Q: The target is an AsnC/Lrp transcription regulator ligand-binding domain protein from Pseudomonadota.

Target sequence: MADHSLFIFVRVQGATPEAVGNALRDSTDKIMDIYSIMGEWDLLVRIEHPDLNTIQKVVTESIRAHANVAQTYTILGYQLYGSKWPGFDFPDSK

Starting binder: SLVARYEEAPRELAEFGNQVVVDVENASPEQLQMAVRYLYLQLKDDGGDVSGIDLDALEDMSKDELIESIIDINERLVEAYRRQRAAQ

In silico complex, binder last:
Amino acid sequence: MADHSLFIFVRVQGATPEAVGNALRDSTDKIMDIYSIMGEWDLLVRIEHPDLNTIQKVVTESIRAHANVAQTYTILGYQLYGSKWPGFDFPDSK
Amino acid sequence: SLVARYEEAPRELAEFGNQVVVDVENASPEQLQMAVRYLYLQLKDDGGDVSGIDLDALEDMSKDELIESIIDINERLVEAYRRQRAAQ
Repeated sequence: MADHSLFIFVRVQGATPEAVGNALRDSTDKIMDIYSIMGEWDLLVRIEHPDLNTIQKVVTESIRAHANVAQTYTILGYQLYGSKWPGFDFPDSK
Repeated sequence: SLVARYEEAPRELAEFGNQVVVDVENASPEQLQMAVRYLYLQLKDDGGDVSGIDLDALEDMSKDELIESIIDINERLVEAYRRQRAAQ
């Protein structure tokens, strides 16, 4: 296993989900994806990293520390399949 | 059962808004070890009591021992959050 995966559902209060999502993106280069989602939760954040200490610091210092993040709900996992980057990227050979 | 004890996690932990969810019934020992390590780091960073928790011993623990550790750490997180709330 190369990386640990964390999926953090975020409830936003006092700001728009987009504004909070942009602030989270700008606070660290360790967040892989941020989705604005429709439902009980406002954002879904994905972190991938081989070091749990690094992941935990991002959650605490970047996500939970934000004034407009009211609640987090974290699900631990690890990736079984996936690309090496968020989104889509083709190397010059297969 | 330990699974039932874990699933009875106090409403208070969810109310504090920092919940980390673990599928203790279906998780492998390696996944349970990861969960213990992550929760330990959260406990330490949130100012909770980490005494007596031996991360070097996790690889030798049974699944039941790992689940007991997760329950213990969640209880310590509740205690830490209660203390912080009471100090305001």

A: All structures and binding outcomes here are predictions from modelled interfaces, not measurements.

Q: What do the binder mutations V21→P, D45→N and D46→E do?

A: This candidate comes out ahead in the prediction and becomes the reference, the design to build on and compare against. P21 still rests on target Y73 but, lacking an amide hydrogen, loses the backbone hydrogen bond to T74. N45 trades a salt bridge with target K57 for hydrogen bonds to N53 and Q56, while E46 gives up the bridge to target R64. No single mutation can take the credit.

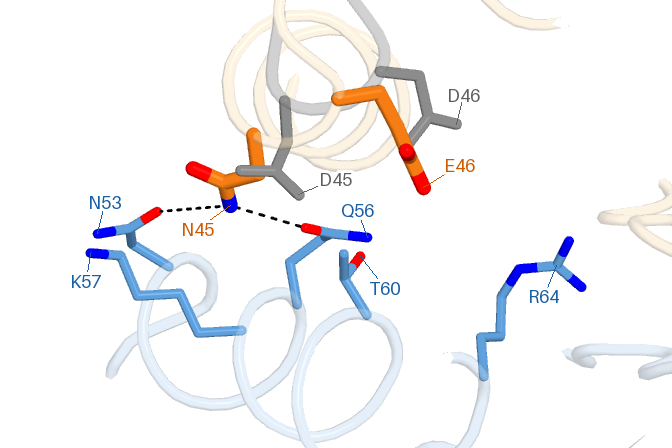
D45→N and D46→E near target N53, Q56, K57 and R64, with old side chains gray, new ones orange and target residues blue. In every panel, a dashed line is a polar contact in that particular model; the text follows the consensus of the predictions, so the two can differ.

Q: What about Q19→G, L41→K and Q42→D?

A: They come out far behind, with no reliable bound structure predicted. In the reference, these side chains lie against target Y73, L52, N53 and Q56, so lost packing may be responsible.

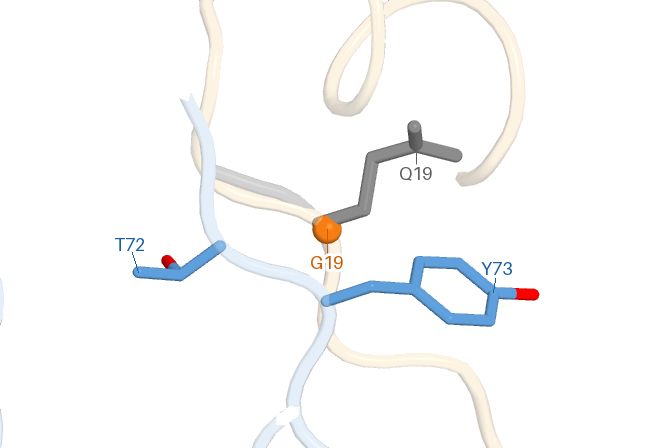
Q19→G beside target T72 and Y73.

Q: And P21→V alone?

A: The prediction puts it far behind. Valine keeps the contact with target Y73 and restores the backbone bond to T74, yet binder N45 loses its bonds to target N53 and Q56. Proline's stiffening of the loop may be worth more than the extra backbone bond.

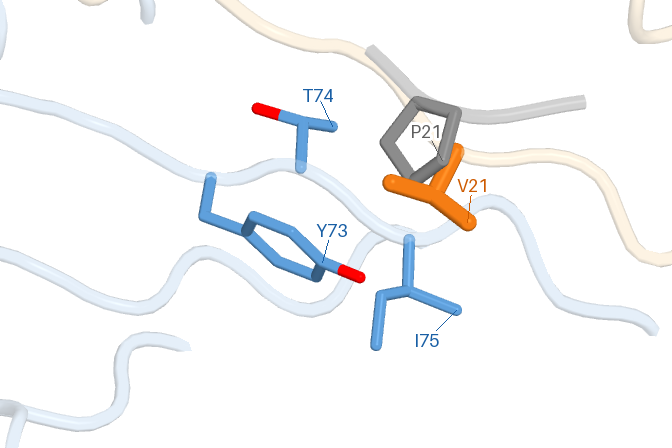
P21→V beside target Y73, T74 and I75.

Q: How do G17→S, Q31→I and E46→V fare?

A: They fall far behind, and the binder's placement becomes uncertain. G17 had backbone bonds to target R64 and T72, whereas Q31 and E46 only grazed the target. That makes losing glycine the likeliest cause, though it is not isolated.

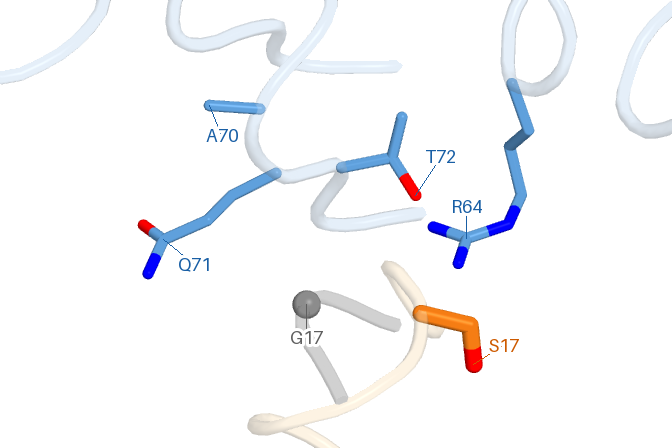
G17→S overlaid on the reference pose, near target R64, A70, Q71 and T72.

Q: What happens with Q42→D and N45→D?

A: The pair comes out ahead in the prediction and is carried forward. Where Q42 simply leaned on target Q56, D42 hydrogen-bonds to it and forms a salt bridge with R64. D45 retains only its bond to target Q56, while binder E46 and Y81 also engage target R64. Acidic groups plausibly suit that arginine, but the two mutations' effects cannot be separated.

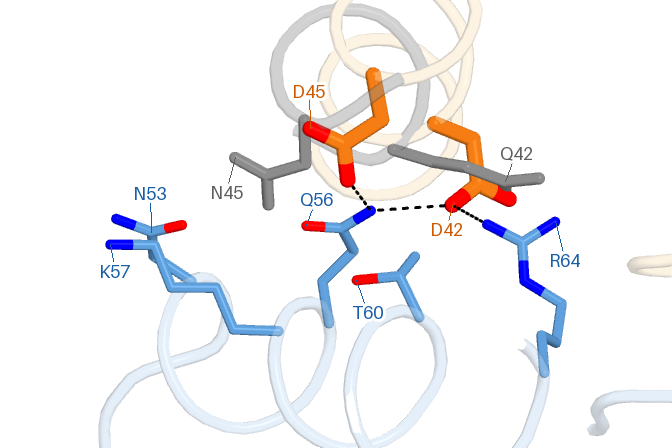
Q42→D and N45→D near target N53, Q56, K57 and R64.

Q: And G17→Y with M34→H?

A: That candidate lands far behind, without a dependable modelled complex. M34 had nestled among target H4, L52, L76 and G77. The more polar histidine may fit there poorly, or tyrosine may disturb the loop's backbone bond to target T72.

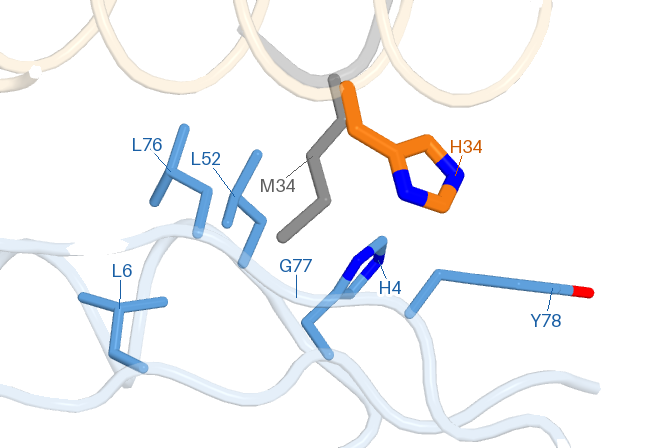
M34→H among target H4, L52, L76 and G77.

Q: What does Q19→G do by itself?

A: It leaves the design far behind in the prediction. The backbone bonds to target T72 and T74 survive, but the packing against Y73 disappears. This strand-like pairing probably needs a side chain too, both to cover the ring and to limit flexibility.

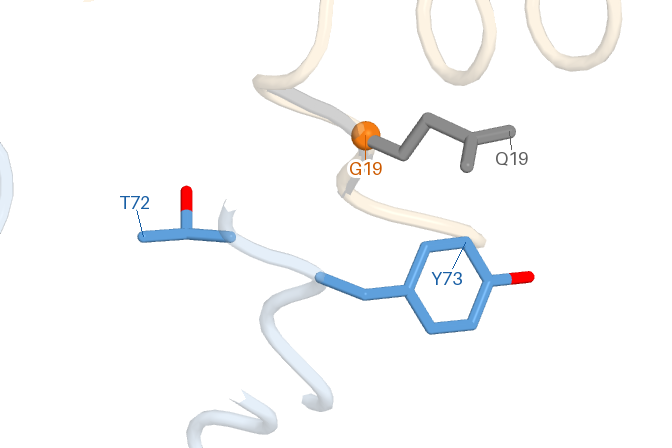
Q19→G next to target T72 and Y73.

Q: Suppose Q19→G comes with Q33→R and M34→K?

A: The trio also comes out far behind. Contact with target Y73 is again lost at binder position 19, and position 33 has no stable contact either way. K34 bonds to the backbone of target S5 and G77 but abandons the hydrophobic L52 and L76. Since Q19→G is costly alone, lysine's share is unclear.

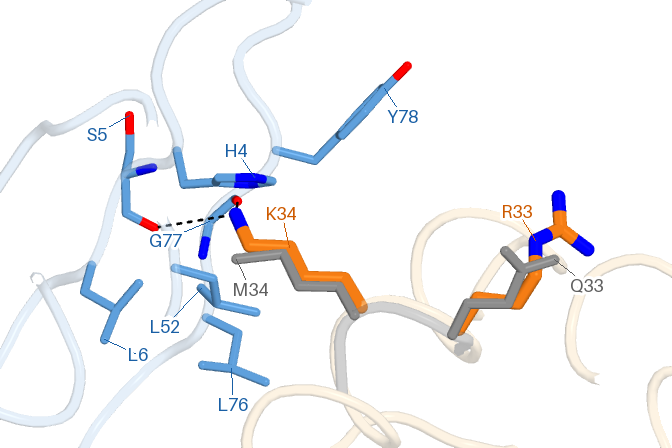
M34→K and Q33→R, with target H4, S5, L52, L76 and G77.

Q: How about V20→F and Y38→A?

A: The prediction places them far behind and yields no trustworthy pose. Alanine removes a ring that spanned target L6, L52, Q56 and L76, probably leaving a hollow. Phenylalanine might also crowd target L76, where V20 sat.

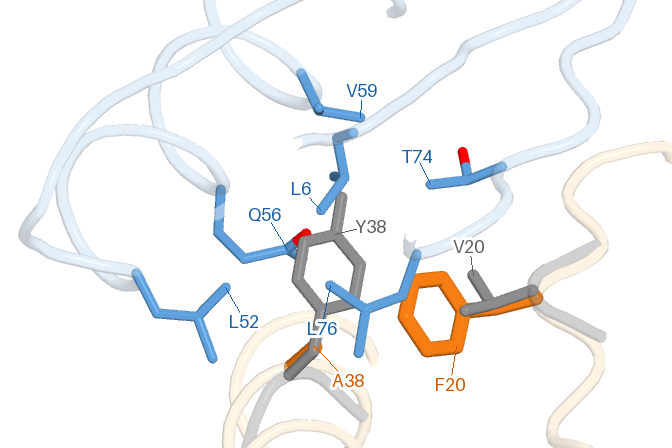
Y38→A and V20→F near target L6, L52, Q56 and L76.

Q: What follows from N18→M, P21→S and L41→A?

A: This candidate ends up far behind. M18 still lies against target R64, but binder E46 and Y81 lose their links to it. S21 regains the backbone bond to target T74, and A41 keeps Q56 but no longer reaches N53. As with valine, giving up proline may loosen the loop.

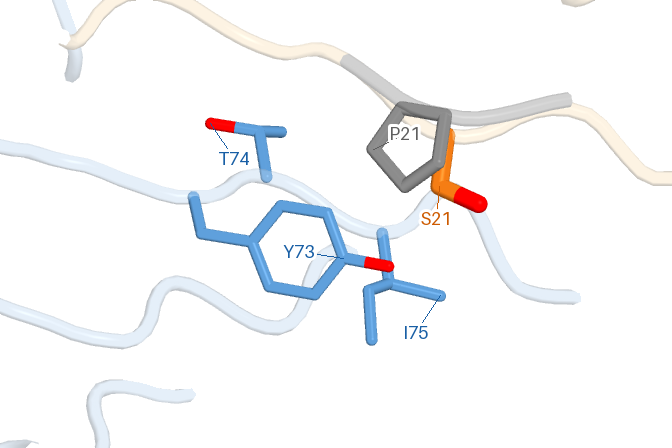
P21→S beside target Y73, T74 and I75.

Q: And Q31→M?

A: It comes out ahead in the prediction and joins the reference. On the binder's second helix, Q31 touched only target Y78, while methionine covers L76 and G77 as well. A flexible nonpolar side chain seems to suit this patch, even though binder D42 loses its bridge to target R64.

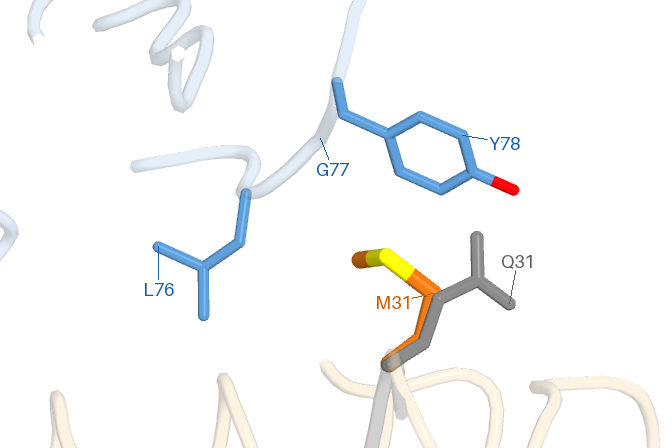
Q31→M beside target L76, G77 and Y78.

Q: What about Y38→R with Y81→F?

A: Together they drop far behind, with no convincing bound arrangement. Arginine would bring charge among target L6, L52 and L76, where the tyrosine ring sat. That seems the bigger problem, since binder Y81 only brushed target R64 in the reference.

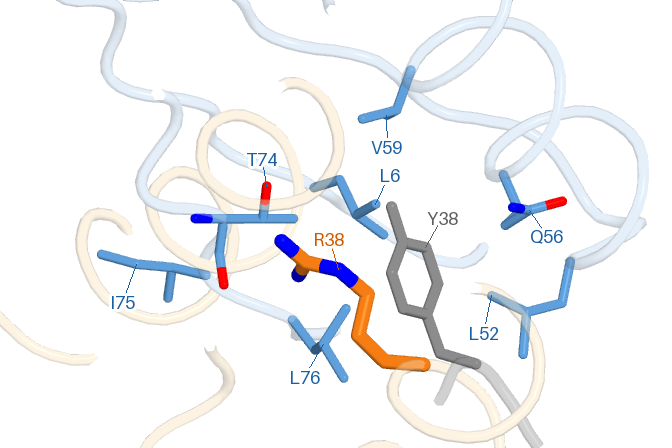
Y38→R overlaid on the reference pose, near target L6, L52, Q56 and L76.

Q: How do P21→A, A35→G and E46→R compare?

A: They are far behind in the prediction. R46 replaces a salt bridge to target R64 with a nearby like charge, and binder D42 and D45 lose their bonds to target Q56. A21 recovers the backbone bond to target T74 at the expense of proline's rigidity. G35, still marginal at target L76, may weaken its helix.

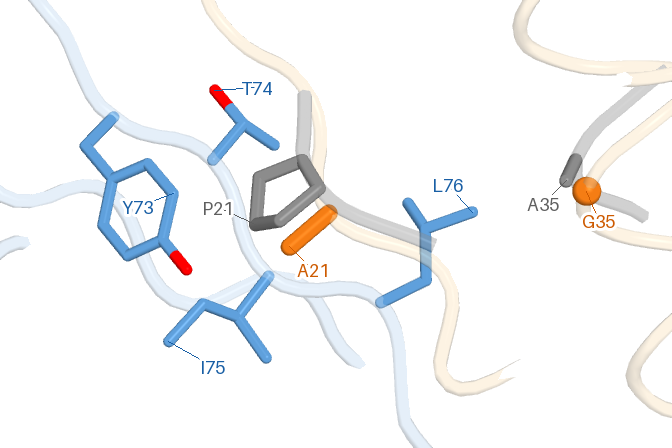
P21→A and A35→G near target Y73, T74 and L76.

Q: And G17→L with L41→Q?

A: This pair comes out far behind, and its pose is unresolved. Leucine may not fit where the loop meets target T72, and glutamine may pack less well against target N53 and Q56. Either could be responsible.

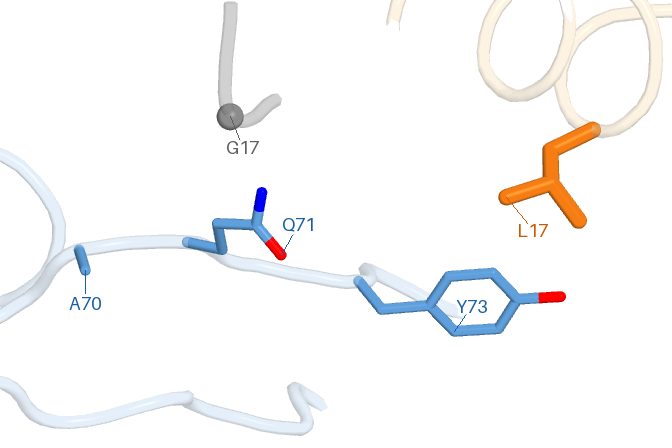
G17→L overlaid on the reference pose, near target A70, Q71 and Y73.

Q: What do M34→Y, L41→Y and D45→N give?

A: The candidate moves ahead in the prediction and becomes the reference. Y34 keeps methionine's packing on target H4, L52 and L76 and adds hydrogen bonds to the backbone of S5 and G77. Lysine made those bonds too, but lost the leucines. Y41 adds target L52 to its contacts, and N45 bonds to target N53 and K57 as well as Q56. Combining packing with hydrogen bonding probably helps, though the gain belongs to the three together.

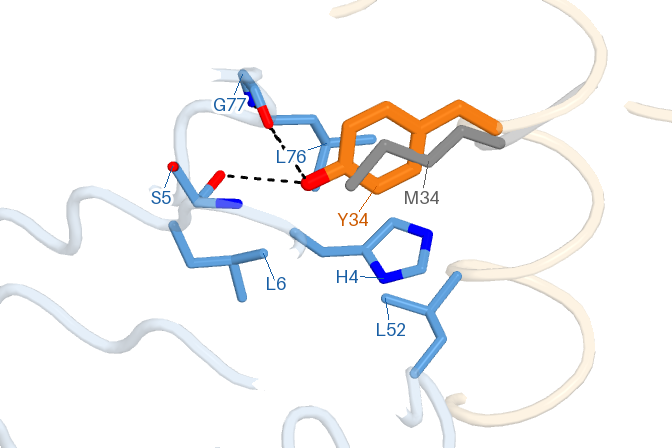
M34→Y among target H4, S5, L52, L76 and G77.

Q: What does G17→D do alone?

A: It comes out far behind. Aspartate keeps backbone bonds to target R64 and T72 and adds packing on A70 and Q71, but binder A14 and Q19 lose their hydrogen bonds to target Q71. A side chain here may intrude on its neighbours or strain a turn that glycine adopts easily.

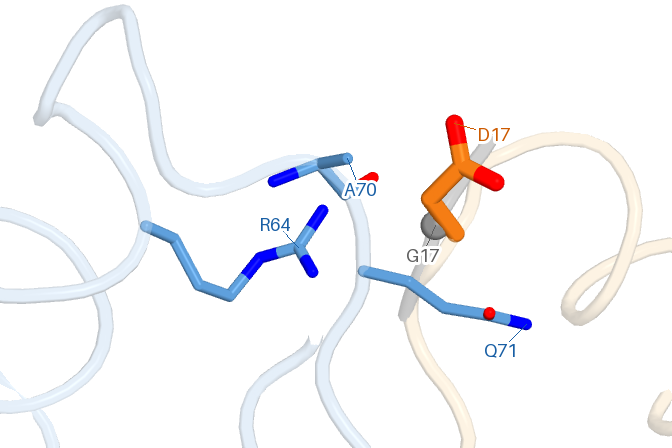
G17→D near target R64, A70 and Q71.

Q: Which design is best overall?

A: The reference carrying V21→P, Q31→M, M34→Y, L41→Y, Q42→D, D45→N and D46→E, which comes out far ahead of the start, with a confidently predicted interface.

Its sequence: SLVARYEEAPRELAEFGNQVPVDVENASPEMLQYAVRYLYYDLKNEGGDVSGIDLDALEDMSKDELIESIIDINERLVEAYRRQRAAQ

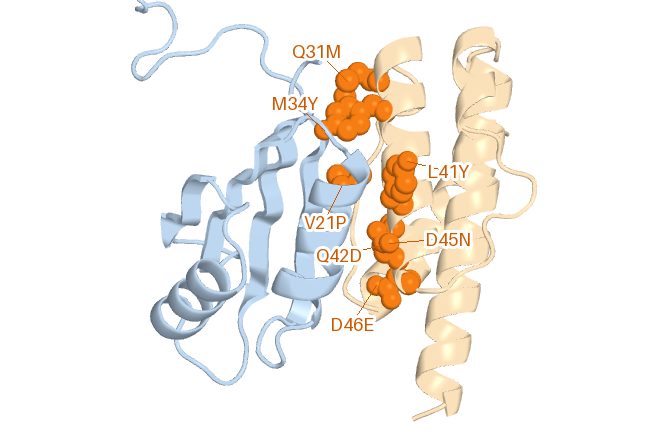
The final complex, with the target pale blue, the binder pale orange and side chains that differ from the start as orange spheres.

Q: What does this target want from a binder?

A: The predictions favor a loop that pairs its backbone with target T72 and T74, with glycine at binder position 17, and Q19 and P21 lying on target Y73. Single mutations support all three choices, as well as methionine at 31 near target Y78.

Along the binder's second helix, they favor tyrosines at 34, 38 and 41 over the patch formed by target L6, L52 and L76. Beyond these, hydrogen-bonding side chains such as D42 and N45 meet target N53, Q56 and K57. These preferences rest on combined mutations, so each is less certain.

They argue against a side chain at binder position 17, glycine at 19 and replacing P21, even to gain a hydrogen bond. More tentatively, they disfavor charged or small residues on the leucine patch, and positive charge beside target R64.